Researcher: The target is a bacterial GIY-YIG domain-containing protein: MGKTYFVYILASRKYGALYIGVTNDLVGRVYTHREELVRGQTSRYHIHSLVYFEVFEDIDEAILREKRLKKWRRAWKIELIEQGNPEWTDLYPELAAHW

The starting nanobody is: AVQLQASGGGFVQPGGSLRLSCAASGFNFRLSAMGWFRQAPGKEREFVSAIIVILNTTYYADSVKGRFTISRDNSKNTVYLQMNSLRAEDTATYYCARGNYSSILSFRRGGGVDVWGQGTQVTVSS

Co-folded model of the target and the binder:
């Protein structure tokens, strides 16, 4: 029985500031960002909307993906988000309500 | 009650096309991994395709890649499997399946499914 990991992207608004992270608890980690319970870039710039995520079973693969995405050009990150979420809808309320 | 209703099967000549539909109810469609499996007589059920609905991220078995396309319609809580260039070896009962979005990688190994639909028969005859 393997664990599940997520690489995720937060945004301050459509085409706003982006934050990329990795976690084993997507809903819980995004909650802490939204409530600004952790000092850092997301609380300073109000980067709270969950706009994208990917699922992994291997922590090393997830960490590697997170590191690659952080180095991507902004335009490539935007293209990645818009492939499945062209309106940058915040995914968090739906995930939190049904988990 | 959680339900998956698959439809669209039938008889088709080699090289033909069919589109399967799977209507879903009783769970949050957008937070699902939805997929298709198939089982030919005398064989094990095998993975065909899957989608993470909320992100429209798709996965395919190597045997169908390039010929089959999975898609979804959020307004109808429905996933589709467009099957083109059909071959005799595609003959099987096709099953729609659902799991949590986080279980999508397990689908490829035959796990992570928490709801199965009734099958729809696809027959490709020469």
């Amino acid at each position: 029985m393997g664990k599940t990991y997520f690489v995720y992207i937060l945004a301050s608004r459509k085409y706003g500031a982006l934050y990329i992270g990795v976690t084993n608890d997507l809903v819980g980690r995004v909650y802490t960002h939204r409530e600004e319970l952790v000092r850092g870039q997301t609380s300073r710039y109000h980067i709270h909307s969950l706009v994208y995520f990917e699922v992994f079973e291997d922590i090393d693969e997830a960490i590697l993906r997170e590191k690659r995405l952080k180095k991507w050009r902004r335009a490539w990150k935007i293209e990645l988000i818009e492939q499945g979420n062209p309106e940058w809808t915040d995914l968090y309320p739906e995930l939190a309500a049904h988990w | 009650a959680v339900q998956l209703q698959a439809s669209g099967g039938g008889f088709v000549q080699p090289g033909g096309s069919l589109r399967l539909s799977c209507a879903a109810s009783g769970f949050n469609f957008r937070l699902s991994a939805m997929g298709w499996f198939r089982q030919a007589p005398g064989k094990e059920r095998e993975f065909v395709s899957a989608i993470i609905v909320i992100l429209n991220t798709t996965y395919y078995a190597d045997s169908v890649k390039g010929r089959f396309t999975i898609s979804r319609d959020n307004s109808k809580n429905t996933v589709y499997l467009q099957m083109n260039s059909l071959r005799a070896e595609d003959t099987a009962t096709y099953y729609c399946a659902r799991g949590n979005y986080s279980s999508i990688l397990s689908f490829r190994r035959g796990g992570g499914v928490d709801v199965w639909g009734q099958g729809t028969q696809v027959t490709v005859s020469s």

Where do they meet?

Modeller: On target strands bearing Phe6, Phe53, Val55 and Phe56, beside helical Leu91, Glu94 and Leu95 and loop residues Glu57 and Trp99. Numbering is sequential along each chain. All structures and outcomes here are computed, with no affinity measurements behind them.

Researcher: The first round puts methionine in place of binder Tyr101, which contacts target Phe6, Phe53, Leu95 and Trp99. What happens?

Modeller: Predicted affinity is about unchanged, so the start remains the running best. The variant's pose is too uncertain to explain why.

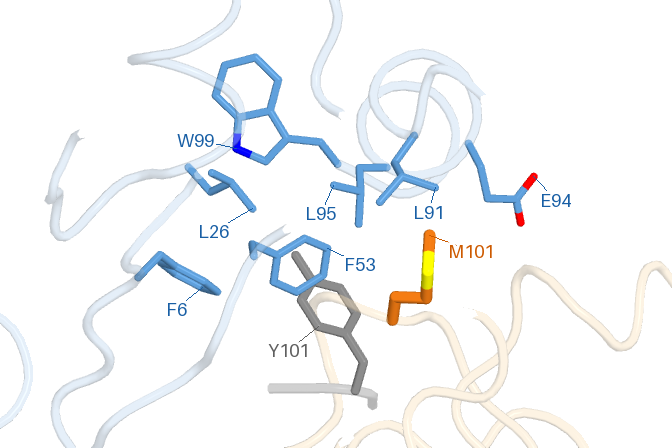
Methionine (orange) in place of binder Tyr101 (gray), with target residues including Phe6, Phe53 and Leu95 (blue). In every panel, a dashed line is a polar contact in that particular model; only those that persist from model to model count as bonds in the text.

Researcher: And aspartate in place of binder Asn100, which rests against target Trp99?

Modeller: It is predicted to be harmless, but is not kept. Aspartate hydrogen-bonds to target His98 while binder Asn28 stops packing there, perhaps an even trade.

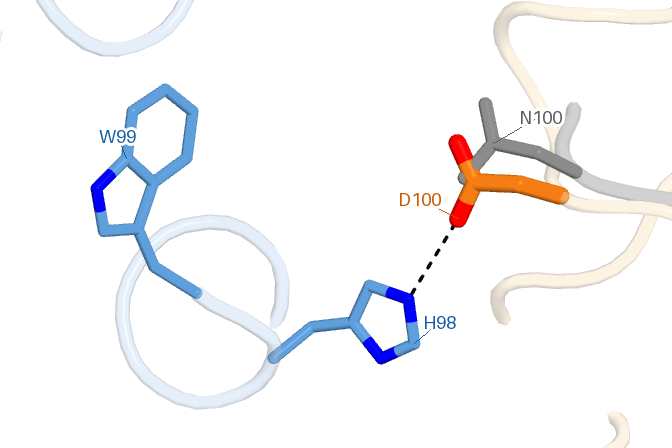
Aspartate in place of binder Asn100, with target His98 and Trp99.

Researcher: What about valine in place of binder Leu55, which touches target Phe53 and Leu91 from CDR2?

Modeller: Predicted affinity is much higher, making this the running best. Valine meets target Tyr52 and Phe53, binder Ile52 reaches target Phe53 and Val55, and binder Asn56 hydrogen-bonds to the target Gln83 backbone. The shorter side chain may let the loop settle closer.

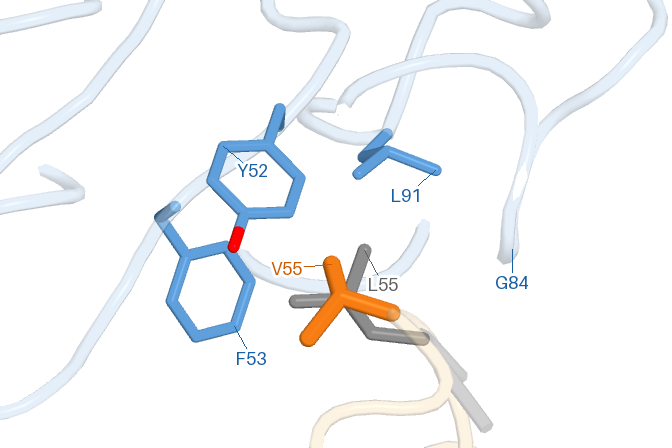
Valine in place of binder Leu55, with target Tyr52, Phe53 and Leu91.

Researcher: Next come arginine in place of binder Thr57, aspartate in place of Ser103 and glycine in place of Arg109. The threonine grazes target Tyr52, Phe53 and Gln83, the serine has no steady partner, and Arg109 forms a salt bridge with target Glu57.

Modeller: Together they are predicted to be very harmful and are dropped. No reliable pose emerges. Removing the salt bridge may contribute, but that effect is not isolated.

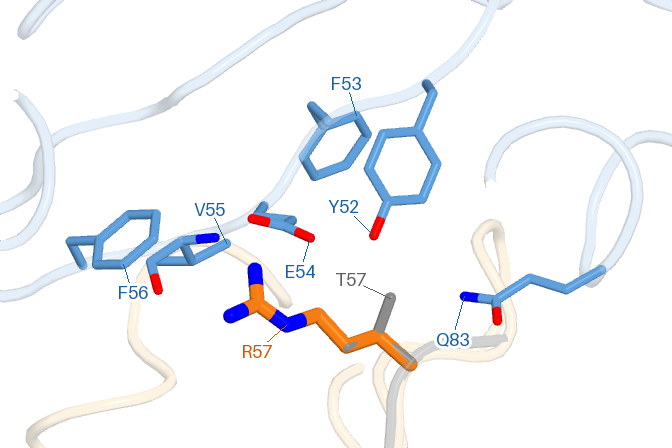
Arginine in place of binder Thr57, overlaid on the earlier pose, with target Tyr52, Phe53 and Gln83.

Researcher: How does glycine fare in place of binder Leu31, a CDR1 residue touching target Glu94, Leu95 and Trp99?

Modeller: Predicted affinity is higher, and glycine is kept. It only brushes target Leu95, but binder Asn28 gains a hydrogen bond to the target Glu94 backbone, and binder Ile54 reaches target Glu94 and Leu95. Less bulk probably lets these neighbours approach the helix.

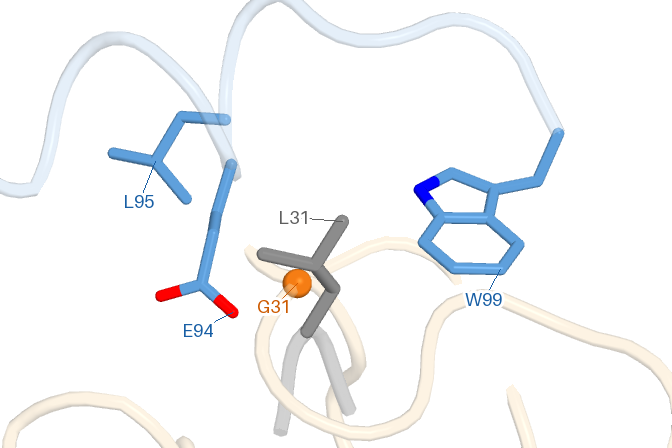
Glycine in place of binder Leu31, with target Glu94, Leu95 and Trp99.

Researcher: Now take phenylalanine in place of binder Leu105, which contacts target Val55, Phe56 and Glu57, with aspartate in place of binder Gly112, which has no stable contact.

Modeller: The pair is predicted to be helpful and joins the running best. The ring keeps leucine's partners and adds target Thr4, while binder Ser102 trades packing against target Phe6 for a backbone hydrogen bond to that threonine. The aspartate finds no partner, so the broader ring is the likelier cause, though this round cannot separate them.

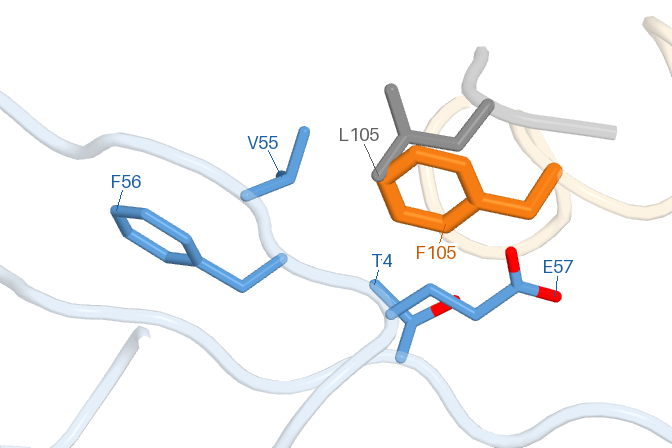
Phenylalanine in place of binder Leu105, with target Thr4, Val55, Phe56 and Glu57.

Researcher: What about leucine in place of each of binder Ile52, Val55 and Phe105? On the target, the first touches Phe53 and Val55, the second Phe53, and the third Thr4 and Val55 through Glu57.

Modeller: Predicted affinity hardly moves, and the running best stands. Binder Leu55 adds target Tyr52 and Leu91, while positions 52 and 105 lose target Val55 and Thr4 respectively. Gains and losses may cancel.

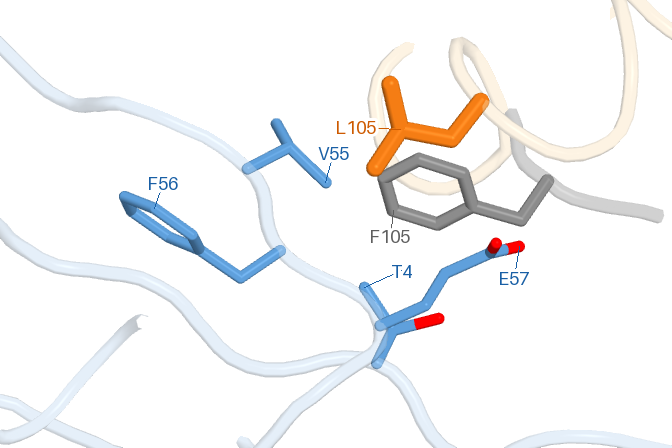
Leucine in place of binder Phe105, with target Thr4, Val55, Phe56 and Glu57.

Researcher: And proline in place of binder Ile54, which lies against target Phe53, Leu91 and Leu95?

Modeller: Isoleucine stays, as predicted affinity is much lower. The pose shifts, and proline retains only target Leu91. Its short, rigid ring probably cannot fill this hydrophobic patch and may distort the loop.

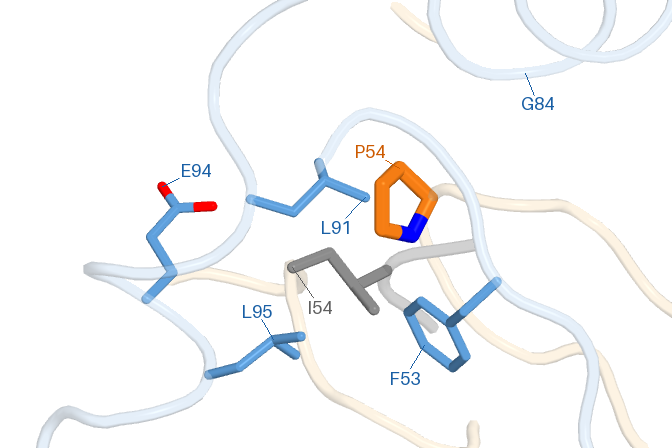
Proline in place of binder Ile54, with target Phe53, Leu91 and Leu95.

Researcher: Suppose leucine goes in place of that same Ile54, with alanine in place of binder Tyr101, which now touches target Phe6, Phe53 and Leu95.

Modeller: That is predicted to be very harmful, and neither is kept. Without a dependable pose, the cause is unclear, though both alter side chains covering the same nonpolar surface.

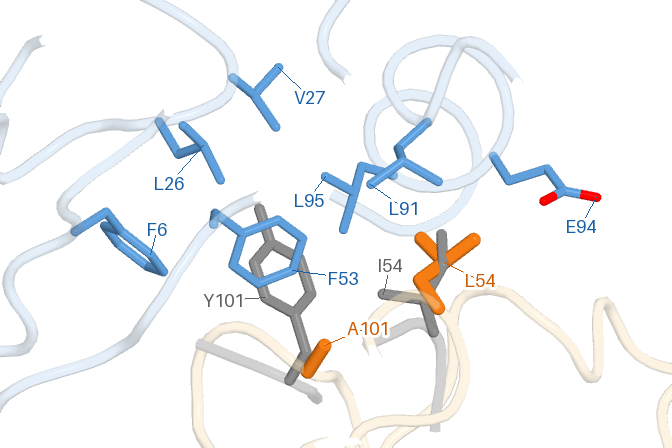
Leucine and alanine in place of binder Ile54 and Tyr101, with target Phe6, Phe53, Leu91 and Leu95.

Researcher: What does phenylalanine do in place of binder Gly31, which just grazes target Leu95?

Modeller: It leaves predicted affinity much lower, so glycine remains. The ring contacts target Glu94 and Leu95, but binder Asn28 loses its bond to the target Glu94 backbone. As with leucine, bulk here seems to hold the loop away.

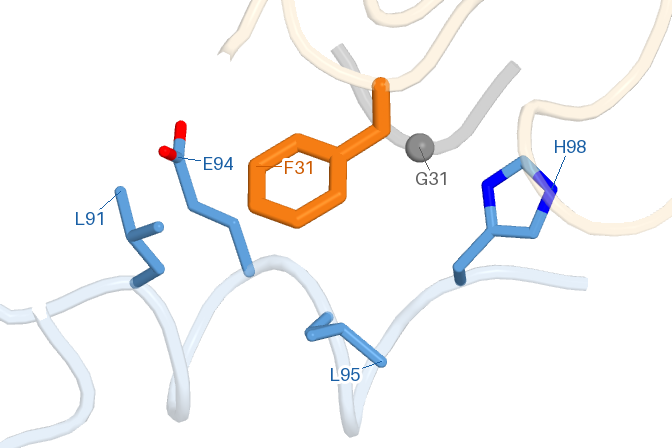
Phenylalanine in place of binder Gly31, with target Glu94 and Leu95.

Researcher: Next are alanine in place of binder Tyr59 and arginine in place of binder Ile104. The tyrosine skims target Val55, and the isoleucine sits against it.

Modeller: Predicted affinity is far lower, and both are discarded. In a shifted pose, alanine has no steady contact, arginine hydrogen-bonds to the target Leu95 backbone, and binder Tyr101 loses its hydrophobic partners. A charge may suit the nonpolar valine poorly, though either replacement could be responsible.

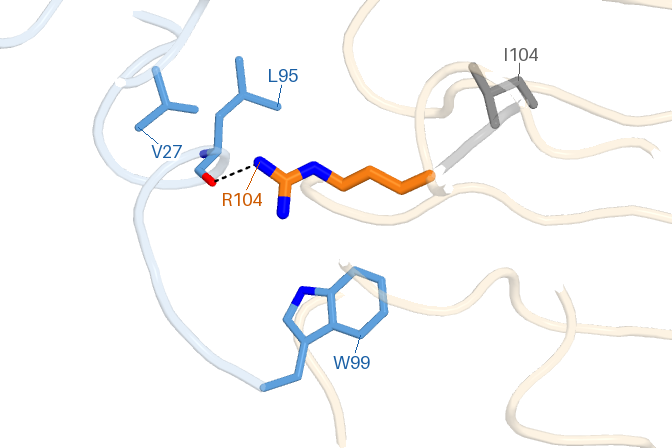
Arginine in place of binder Ile104, the old binder overlaid on the new pose, with target Val27, Leu95 and Trp99.

Researcher: And leucine alone in place of binder Ile104, against target Val55?

Modeller: This is predicted to be harmful and is not kept. Leucine touches the same valine, but binder Phe105 loses target Thr4, despite new hydrogen bonds elsewhere. Isoleucine's branching may help position the neighbouring ring.

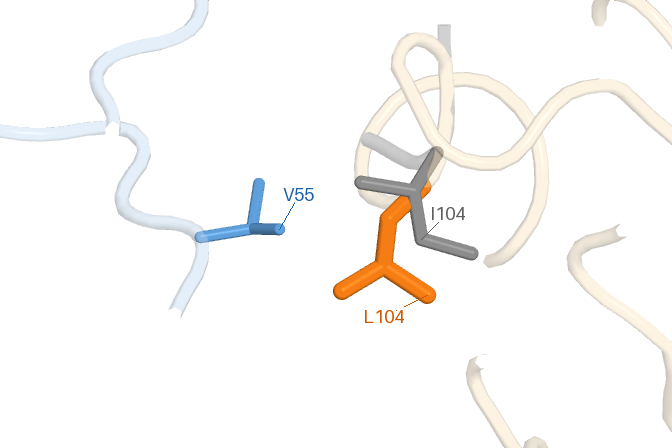
Leucine in place of binder Ile104, with target Val55.

Researcher: What of arginine by itself in place of binder Thr57, which now lacks a steady contact?

Modeller: Predicted affinity is lower, so threonine stays. Arginine finds no lasting partner either, and the contacts do not explain the loss.

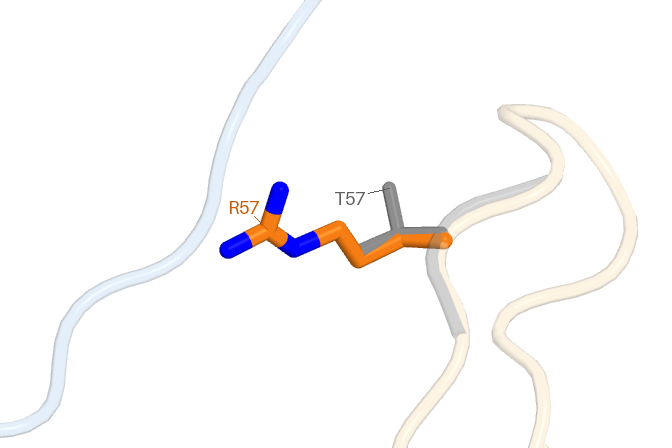
Arginine in place of binder Thr57, with no target residue near enough to draw.

Researcher: Binder Arg30 lies against target Glu94 and forms a salt bridge with it. What happens with lysine in its place?

Modeller: The replacement is predicted to be harmless, though it is not adopted. Lysine keeps the packing without the salt bridge, suggesting that this charge pair adds little.

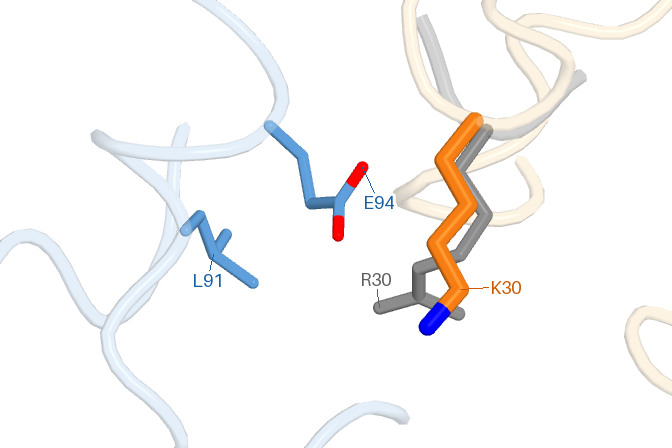
Lysine in place of binder Arg30, with target Leu91 and Glu94.

Researcher: Then serine in place of that Arg30, with proline in place of binder Tyr59, which lightly touches target Val55?

Modeller: With predicted affinity much lower, both are dropped. The pose is unresolved. Serine may be too short to reach the helix, or proline may disturb the nanobody's own strand.

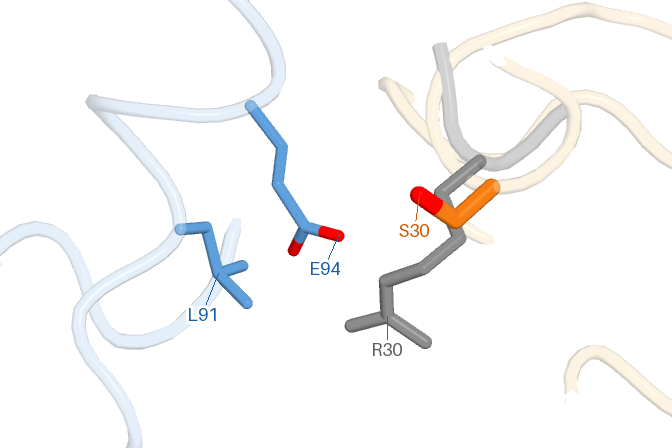
Serine in place of binder Arg30, overlaid on the earlier pose, with target Leu91 and Glu94.

Researcher: Consider histidine in place of binder Asn28, and leucine in place of both Tyr101 and Ser102. The asparagine bonds to the target Glu94 backbone, the tyrosine covers target Phe6, Phe53 and Leu95, and the serine's backbone bonds to target Thr4.

Modeller: The set is predicted to be very harmful and is not kept. Histidine contacts target Glu94 and His98, and the leucines share target Phe6, Phe53 and Trp99. However, the pose shifts and binder Phe105 leaves target Thr4, so the new contacts may come at the expense of overall fit.

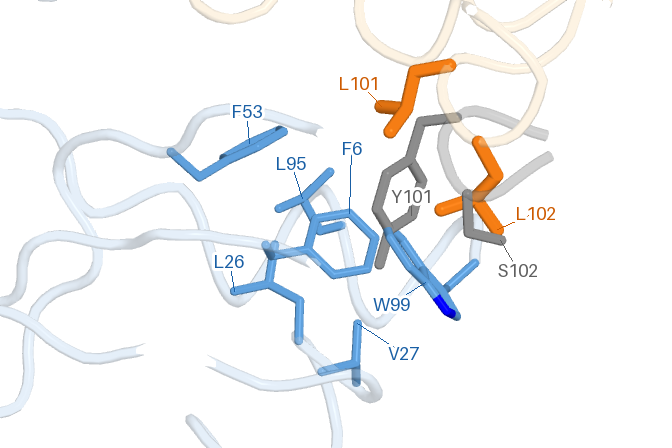
Leucines in place of binder Tyr101 and Ser102, with target Phe6, Phe53, Leu95 and Trp99.

Researcher: How about leucine in place of binder Val55, which touches target Phe53, and isoleucine in place of both binder Thr57 and Asp114, which lack steady contacts?

Modeller: Predicted affinity is higher, and all three enter the running best. Leucine spans target Tyr52, Phe53, Gly84 and Leu91, binder Ile57 joins it on Phe53, and binder Ile114 stays unengaged. Binder Arg98 gains a hydrogen bond to the target Trp99 backbone, although binder Tyr101 leaves target Phe53, and binder Ile52 and Ile104 leave target Val55. Fuller hydrophobic cover from CDR2 is a plausible reason, but no single replacement can be credited.

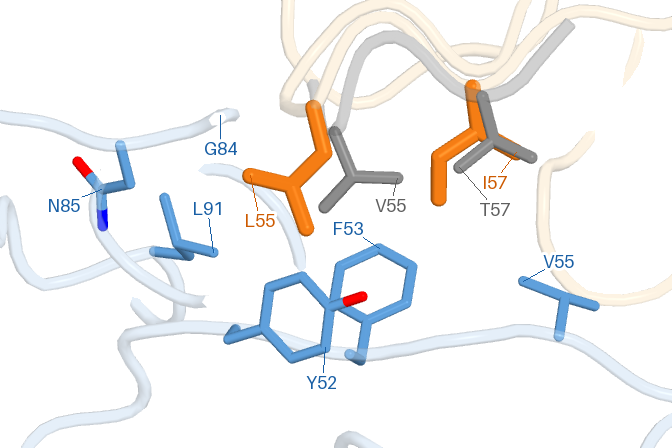
Leucine and isoleucine in place of binder Val55 and Thr57, with target Tyr52, Phe53, Gly84 and Leu91.

Researcher: And leucine alone in place of binder Phe105, which covers target Thr4, Val55, Phe56 and Glu57?

Modeller: Here predicted affinity is much lower, so phenylalanine stays. Leucine holds only target Thr4 and Glu57, and the binder loses its Arg109 salt bridge and Arg98 hydrogen bond. The ring may brace CDR3 in this design, although leucine is tolerated in the earlier combination.

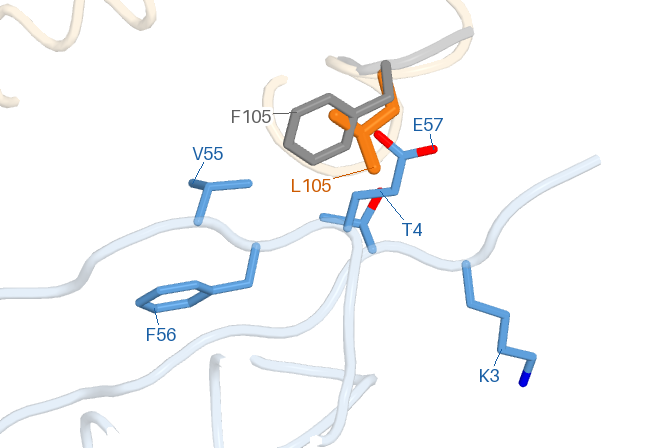
Leucine in place of binder Phe105, with target Thr4, Val55, Phe56 and Glu57.

Researcher: What if that same leucine comes with alanine in place of binder Asn28, which bonds to the backbones of target Glu94 and Trp99?

Modeller: The pair is predicted to be very harmful and is discarded. The pose shifts, leaving alanine without a steady partner and leucine just brushing target Gln83. Both loops probably lose footholds, but alanine's share is unclear, given leucine's effect alone.

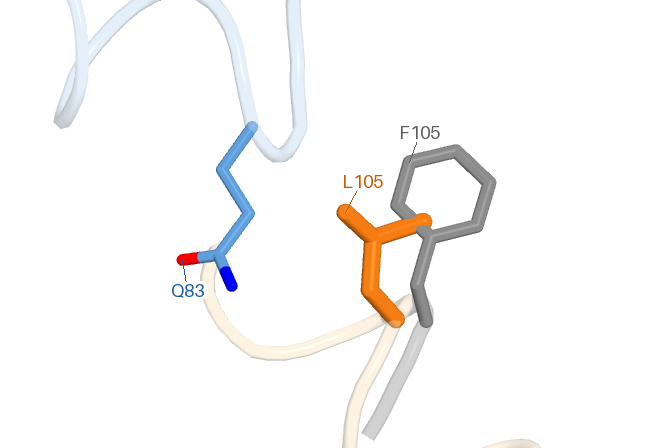
Leucine in place of binder Phe105, the old binder overlaid on the new pose, with target Gln83.

Researcher: Which design is best overall?

Modeller: This one: AVQLQASGGGFVQPGGSLRLSCAASGFNFRGSAMGWFRQAPGKEREFVSAIIVILNITYYADSVKGRFTISRDNSKNTVYLQMNSLRAEDTATYYCARGNYSSIFSFRRGGDVIVWGQGTQVTVSS

It differs from the start by Gly31, Ile57, Phe105, Asp112 and Ile114, with position 55 back at leucine. Its predicted affinity is far higher than the start's, and its interface is modelled confidently.

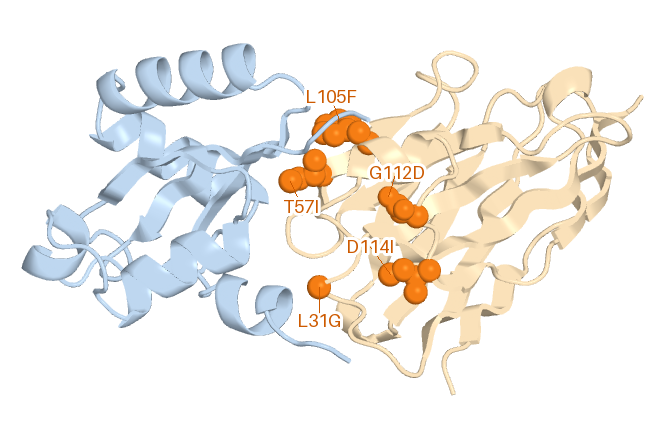
The final complex, with the target pale blue, the binder pale orange and changed side chains as orange spheres.

Researcher: What does this target want from a binder?

Modeller: The predictions favor aliphatic side chains at binder positions 52, 54, 55 and 57 around target Phe53 and Leu91, with valine or leucine at 55 depending on context. In CDR3 they favor Ile104 and an aromatic Phe105 across target Thr4 and Val55 through Glu57. Binder Tyr101 covers target Phe6 and Leu95, though methionine seems tolerated, and binder Arg109 pairs with target Glu57. In CDR1 they favor glycine at 31, Asn28 bonding to the target backbone, and arginine or lysine at 30. They disfavor bulk at binder position 31, proline at 54, arginine at 57, leucine at 104 and, in the final setting, leucine at 105.